# Changing an antibody Fv against a polyhydroxyalkanoate synthesis regulator

The target is a polyhydroxyalkanoate synthesis regulator from Candidatus Marinimicrobia, possibly just one domain of it.

Target sequence: MSDIIKKIFLAGLGAATLTREKAEDIIEELVKKGELSREEKPGVLNDLLKEADKRKEEARNFISEEVKKVLKTLNIATKEDLDSLEKRLKNHIKQKHGADKK

Starting Fv, numbered sequentially along each chain: VH: QVQLVQSGAEVRKPGASVTVSCKTSGYTFTKRYIVWVRQAPGQGLEWMGVIRPHKGYTYFAQKFKGRVTLTRDTSTSTVFMELSSLRSDDTAIYYCARDLLTPDSTLAQQPLDFWGQGTLVTVSS VL: DIVMTQSPLSLPVTPGEAASISCRSSQSLEVPGGLNALDWYLQKPGQSPQLLIYLASNRFTGVPHRFSGSGSGTEFTLKISRVEAEDVGVYYCMQSNIPGTFGQGTKVEIK

Folding the sequences together gives this model.
């Protein structure tokens, strides 16, 4: 990832979706400030949109994995809670008839 | 319906300049880029440059830098291509073409969905 | 600059036959979303080019289903399943990044 692309994202450009139009406006401002040459515009535009897509996909995957973890934890805890309750109930029944043990 | 209608044929001498117009209709002028492509007689297609009509941003193929100028008039929905310092090898049909993708796309690519009818520019002594 | 190479450059066909045109780029044309920056155009005799396929495999509105595009990275193919007389002309691939670059063209004609 080039230094200019890194700077754009470190400066807080995030937005859920970066459009070509917005990317072009940013790039034109960088050219105006002398931070980017006109010859670099198409390459930087393509790289910026690629990086934005990559970050969007990574964020989407992260959210998906966190949701899966929550669902798994809830399912596992619920099943484990039911199994634990069943075990406790069986033990309670045995203790009530504890004449068998001693 | 989308139309791109270009100005008529031109004859010029070497060293002169020529301007070709491309009047658009059937869509919102500022919402699509316009690309210029030329075709020398019996030859293939050659990408020249692009203009974003909303802001006037332009980019040109290296071969044409310094000689080609793209401008627009939003009140008439028209793009203009000026080629200066003409040479005999600039004899070609010049086309304007519209970018399929809109500026709110997340892609920078420019498939060319509608083309003008072409304008023959002949450069001869 | 991205160089586009088409083959064959001339393709005589019999009506009803399948036809295949290949296009190779000097650099990968992969772009976000699993797409590729490669378009196909047909220029019929005496006419302006017309878009057939964009982003490697998407058929443009109104283009007959006998036209299909495939490929990724650096190698792409346009197929015509049953060539018709109206399909004659010169086919161009173009990589659609900025600046764009066209292949040399493939002339398709009835033999």

Every structure and binding outcome here is a computed prediction, and nothing was measured.

## VH L107E and VL N97Y

The starting Fv is our first template. VH L107 in CDR-H3 grazes target R20 and L49, and VL N97 in CDR-L3 grazes target N46. Does the Fv bind better with these changes?

No, it is predicted to bind worse, and no reliable pose emerges. Such faint original contacts do not explain why.

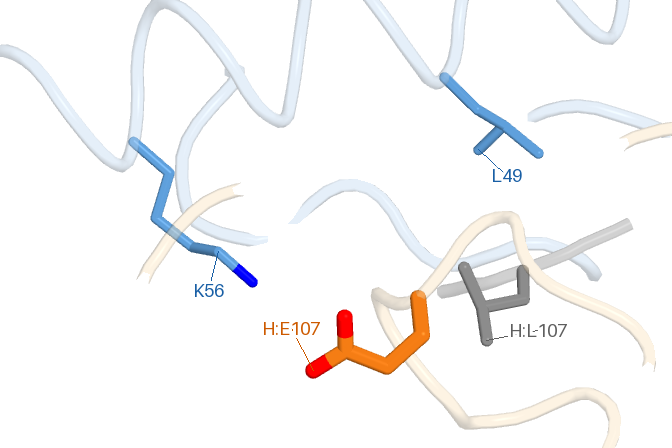
VH L107E near target L49 and K56, with the old side chain gray, the new one orange and target residues blue. Dashes in these pictures mark polar contacts in a single prediction; the text counts only contacts that most of the models share.

## VH Y57V and VL P32R

VH Y57 in CDR-H2 rests against target E24 and E28 and hydrogen-bonds to D25. VL P32 in CDR-L1 lies against target K50 and D53. Would this variant be preferred over the template?

No, the prediction is about even, so the template stays. VH V57 gives up most of the tyrosine's contacts, while VL R32 forms a salt bridge with target D53. Loss and gain may cancel.

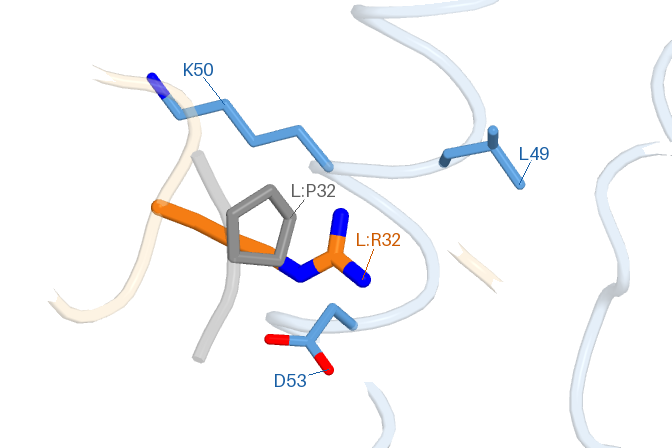
VL P32R with target L49, K50 and D53.

## VH Y33T/Y57L/A108G and VL G33L

VH Y33 in CDR-H1 lies against target R20 and E24, hydrogen-bonding to the latter. VH Y57 covers the acidic patch, VH A108 meets target L45, and VL G33 skims target D53. Would these changes tighten or loosen the grip?

They are predicted to loosen it greatly, leaving no trustworthy pose. Removing both tyrosines, with their rings and hydroxyls, is a plausible cause.

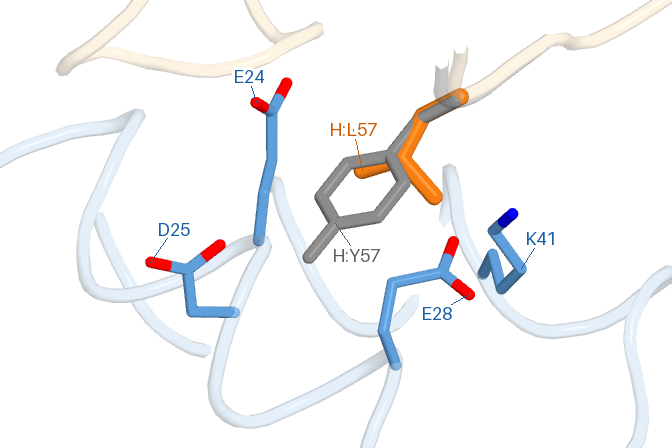
VH Y57L, laid onto the earlier design's pose, with target E24, D25, E28 and K41.

## VH Q110D and VL G33R

VH Q110 in CDR-H3 only brushes target R20, as VL G33 does target D53. What is the consequence for binding?

Predicted binding is enhanced, and this variant becomes the template. VH D110 forms a salt bridge with target R20, which also gains a backbone hydrogen bond from VH P103. VL R33 remains peripheral here. The new charge pair is the likelier cause, though neither change is tested alone.

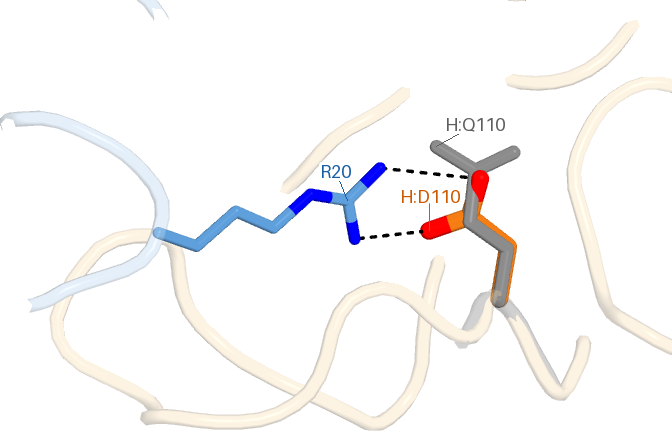
VH Q110D with target R20.

## VH H54R and VL P32I

VH H54 in CDR-H2 has no lasting target contact, while VL P32 sits against target K50 and D53. Good or bad for binding?

Neither, by prediction, and the template stays. VH R54 forms a salt bridge with target E21, and VL I32 keeps proline's partners. An exposed salt bridge may barely repay the cost of shedding water.

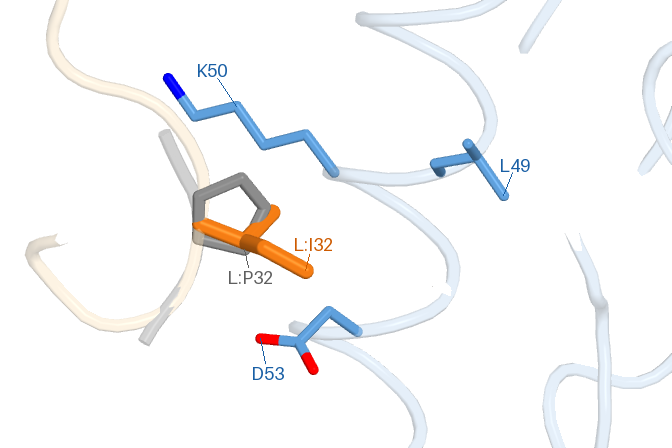
VL P32I with target L49, K50 and D53.

## VH H54R/T106E/P111T and VL P32I

The previous pair returns with two CDR-H3 changes. VH T106 grazes target L18 and L49, and VH P111 has no steady partner. What does this do to affinity?

It raises predicted affinity, and all four changes enter the template. VH E106 settles against target T17 and pairs with K56, despite nearby D53. VH T111 stays out of contact. Since the previous pair was neutral, the gain points to T106E/P111T, probably through the glutamate's salt bridge.

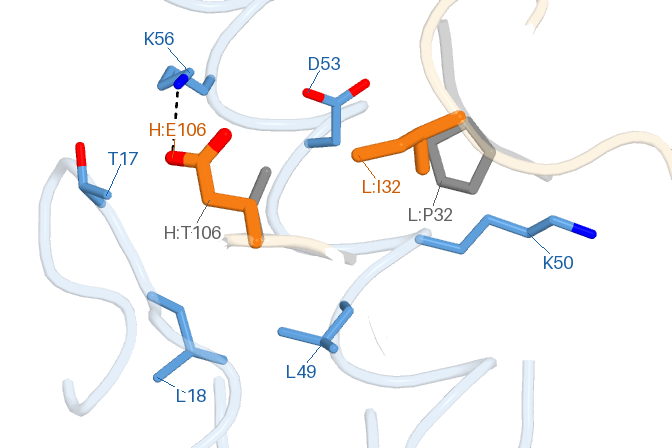
VH T106E and VL P32I with target T17, L18, L49, K50, D53 and K56.

## VH R54F/D110L

VH R54 pairs with target E21, and VH D110 with target R20. Does the Fv bind better with hydrophobic residues here?

No, it is predicted to bind far worse. Both salt bridges vanish, and target R20 loses hydrogen bonds to VH Y33 and P103. Because gaining R54 made little apparent difference, losing D110 probably matters more.

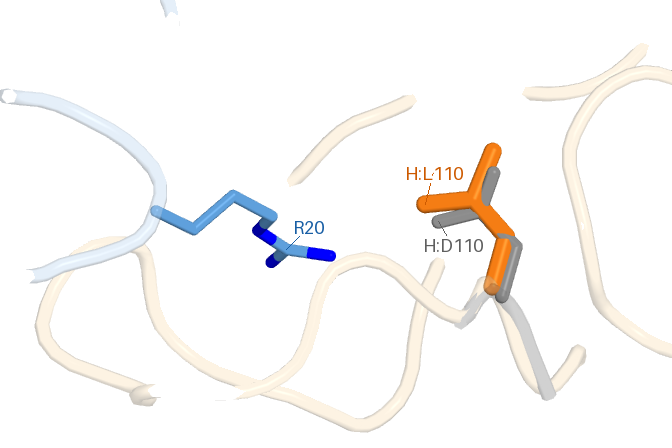
VH D110L with target R20.

## VH R52Q/P53A

In CDR-H2, VH R52 forms salt bridges with target E24 and D25 and hydrogen-bonds to the E21 backbone. VH P53 has no steady contact. Would this variant be preferred over the template?

Yes, it is predicted to bind better and becomes the template. VH Q52 hydrogen-bonds to target E21, VH Y59 gains a hydrogen bond to target E24, and VH K55 settles against target D25. The arginine's salt bridges go, as does that between VH D99 and target R20. Perhaps a smaller side chain and the loss of proline let the loop fit better.

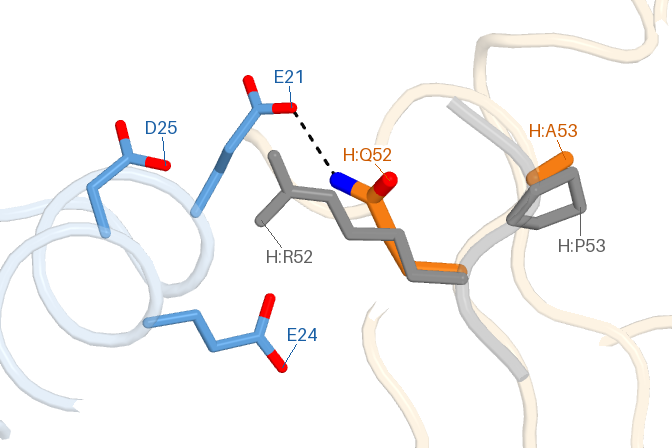
VH R52Q/P53A with target E21, E24 and D25.

## VH P103L/E106I/Q109E/D110V

In CDR-H3, VH P103 makes backbone hydrogen bonds with target R20 and E21, and VH Q109 with target R20. VH E106 and D110 pair with target K56 and R20. Would the grip tighten or loosen?

It loosens sharply in the prediction. VH I106 and V110 cannot form salt bridges, and VH L103 loses the bond to target R20. Stripping the acids from these positions probably does much of the damage.

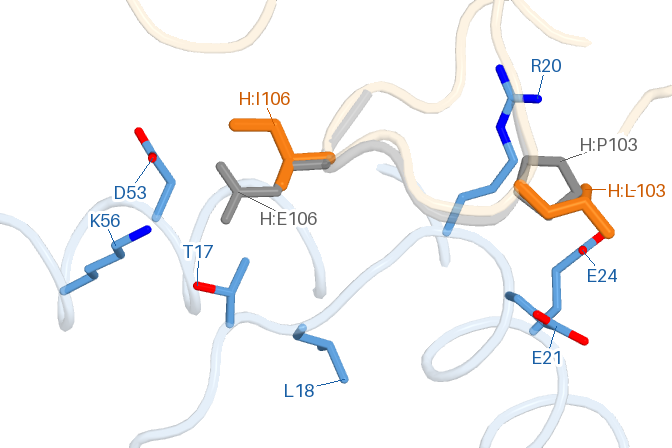
VH P103L/E106I with target T17, L18, R20, E21, E24, D53 and K56.

## VH K55R/P103D/D110E and VL I98F

VH K55 pairs with target D25, VH P103 lies against target E21, and VH D110 holds target R20. VL I98 in CDR-L3 rests on target P42. What follows for binding?

Predicted binding is reduced. VH R55, VH E110 and VL F98 preserve those contacts, but VH D103 puts a negative charge beside target E21. That repulsion is a reasonable suspect.

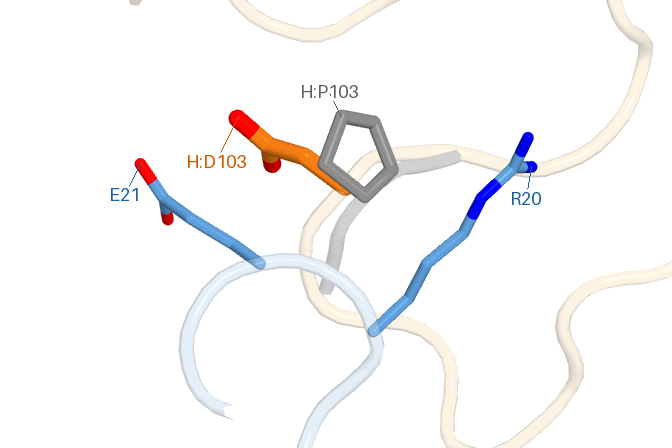
VH P103D with target R20 and E21.

## VH Q52G/Y57Q/T58N/A108W

VH Q52 hydrogen-bonds to target E21, VH Y57 spans target E24, D25 and E28, VH T58 makes a backbone hydrogen bond with target K41, and VH A108 touches target L45. Good or bad for binding?

Very bad, as modelled. VH W108 reaches target R20, N46, L49 and K50, but CDR-H2 loses its Q52 and T58 bonds, and VH Q57 holds only target E24. The tryptophan either fails to compensate or itself disturbs the fit.

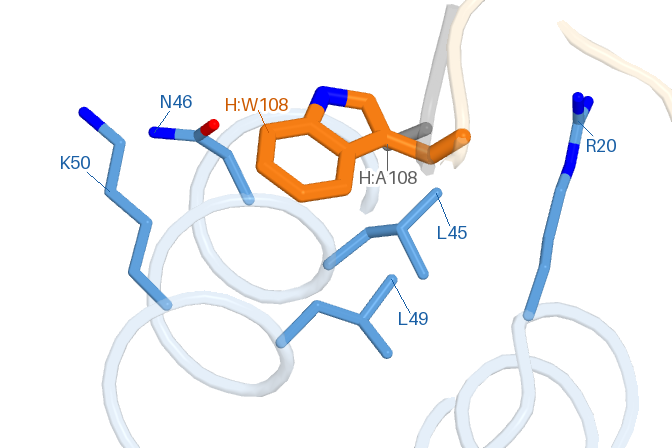
VH A108W with target R20, L45, N46, L49 and K50.

## VH Y57D/L107I

VH Y57 lies across the target's acidic helix face, while VH L107 skims target R20 and L49. What happens to affinity?

Predicted affinity falls steeply. VH I107 behaves much like leucine, but VH D57 faces like charges on target E24 and D25, and neighboring CDR-H2 contacts disappear. Valine was tolerated here in an earlier pairing, so repulsion probably adds to the loss of the ring.

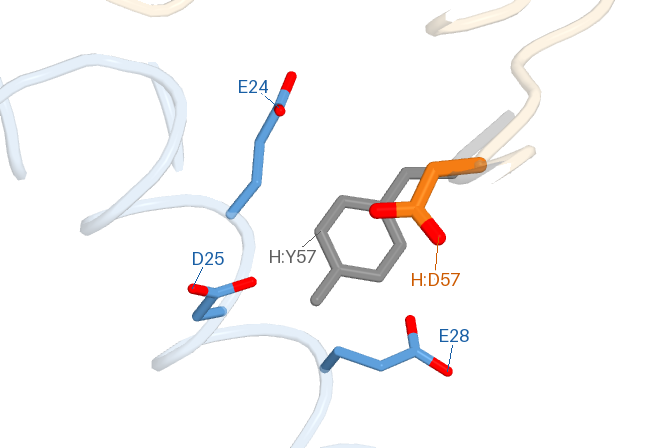
VH Y57D with target E24, D25 and E28.

## VH Q109E and VL I98Y

VH Q109 makes a backbone hydrogen bond with target R20, and VL I98 rests on target P42. Does the Fv bind better with this pair?

No, predicted binding is worse. VH E109 keeps the bond and VL Y98 extends to target R20 and L45, yet VH Y59 loses its hydrogen bond to target E24. The larger ring may nudge the Fv, but the contacts give no clear answer.

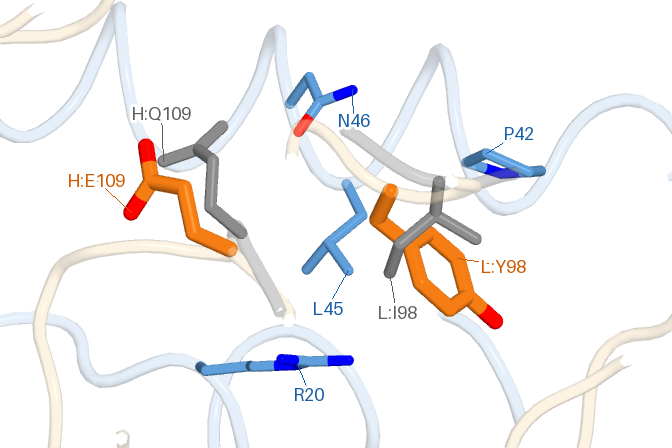
VL I98Y and VH Q109E with target R20, P42, L45 and N46.

## VH L107D/A108Q/Q109D and VL R33N

VH L107, A108 and Q109 lie around target R20, L45 and L49. In the current template, VL R33 forms a salt bridge with target D53. Would this variant be preferred?

No, the template is predicted to bind far better. VH D107 and D109 now meet distant target K96 and H97, while the bond from position 109 to target R20 and the salt bridge to D53 disappear. The rewritten loop seems to lose its usual seat.

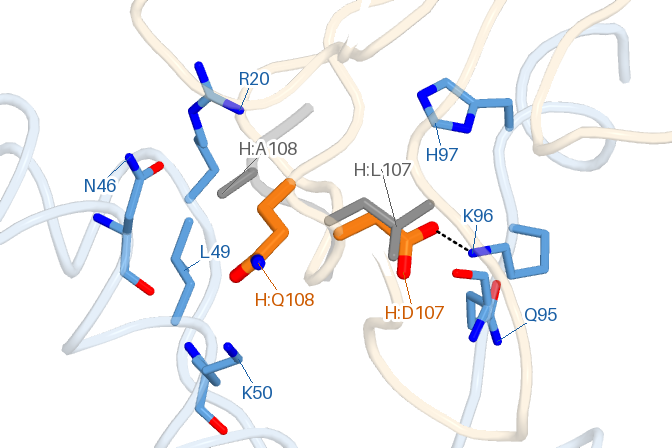
VH A108Q/L107D, with the old binder laid onto the new pose, near target R20, N46, L49, K50, Q95, K96 and H97.

## VH Y33S/R54H/Y57R/Y59F

VH Y33 hydrogen-bonds to target R20 and E24, VH Y57 to target D25, and VH Y59 to target E24. VH R54 pairs with target E21. Tighter or looser?

Much looser, by prediction, with no dependable pose. All three tyrosine hydroxyls go, which plausibly dismantles the hydrogen-bond network, though no single change can be blamed.

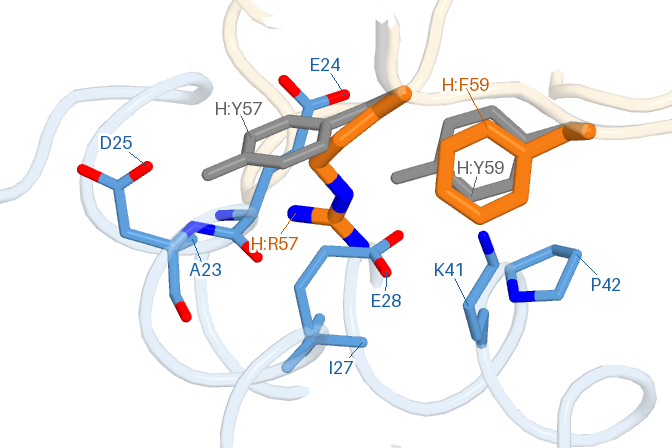
VH Y57R/Y59F, laid onto the earlier design's pose, with target A23, E24, D25, I27, E28, K41 and P42.

## VH Y33L/S105D/L107V and VL I32T

VH Y33 holds target R20 and E24, VH S105 bonds backbone to backbone with target R20, and VH L107 grazes it. VL I32 lies against target K50 and D53. How does binding respond?

Predicted binding is greatly reduced, and the pose shifts. VH D105 keeps its backbone bond, but VH L33 makes no hydrogen bonds and VL T32 hardly reaches the target. Every variant lacking VH Y33 fares badly, suggesting an anchor, although it never changes alone.

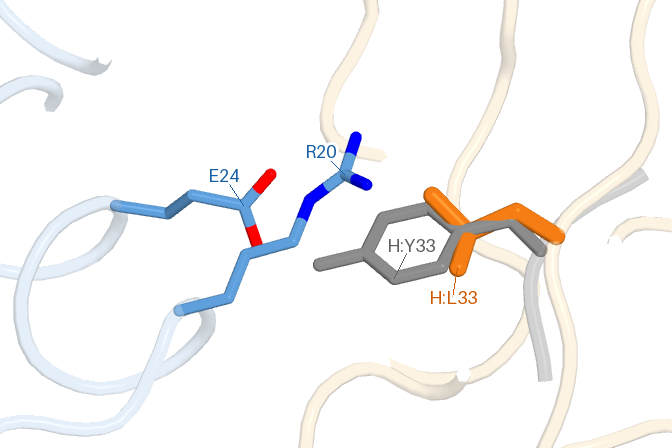
VH Y33L with target R20 and E24.

## VH L100S/E106P

VH L100 in CDR-H3 has no steady target contact, while VH E106 touches target T17 and pairs with K56. Good or bad for binding?

Bad, according to the prediction. VH S100 remains out of contact, VH P106 loses the salt bridge, and VH Q109 loses its bond to target R20. Proline probably both removes a useful charge and constrains the loop.

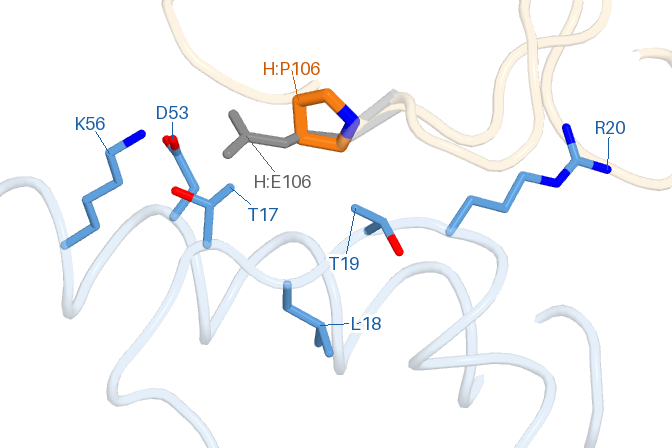
VH E106P with target T17, L18, T19, R20, D53 and K56.

## What does this target want?

The best design carries VH R52Q/P53A/H54R/T106E/Q110D/P111T and VL P32I/G33R. It is predicted to bind far better than the start, with moderate confidence in the modelled interface.

Final sequence: VH: QVQLVQSGAEVRKPGASVTVSCKTSGYTFTKRYIVWVRQAPGQGLEWMGVIQARKGYTYFAQKFKGRVTLTRDTSTSTVFMELSSLRSDDTAIYYCARDLLTPDSELAQDTLDFWGQGTLVTVSS VL: DIVMTQSPLSLPVTPGEAASISCRSSQSLEVIRGLNALDWYLQKPGQSPQLLIYLASNRFTGVPHRFSGSGSGTEFTLKISRVEAEDVGVYYCMQSNIPGTFGQGTKVEIK

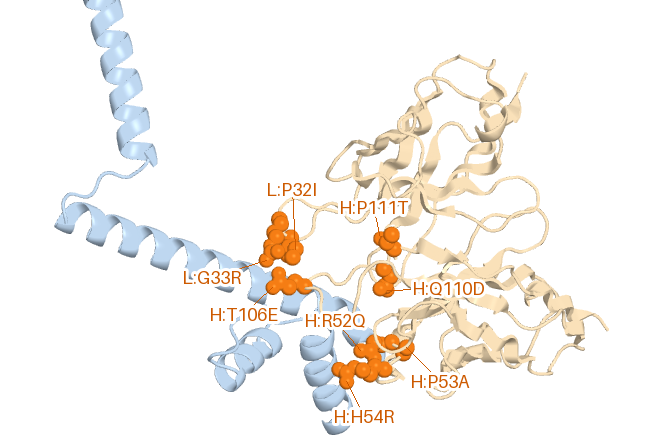
The final complex, with the target pale blue, the binder pale orange and side chains that differ from the start as orange spheres.

The predictions favor surrounding target R20 with an aspartate at VH 110, a tyrosine at VH 33 and backbone hydrogen bonds from CDR-H3. They also favor a glutamate at VH 106, facing target K56.

Along target E21, E24, D25 and E28, they favor tyrosines at VH 57 and 59 and glutamine at VH 52 beside alanine at 53, with basic residues at VH 54 and 55. At the edges, VH A108 and VL I98 suffice against target L45 and P42, while VL I32 and R33 meet target D53.

The predictions disfavor acids at VH 57 or 103, hydrophobic replacements at VH 106 or 110, and the loss of VH Y33. Variants with bulkier residues at VH 108 or VL 98 also rank lower, even when they add contacts. Because changes always come in groups, each of these preferences remains an inference.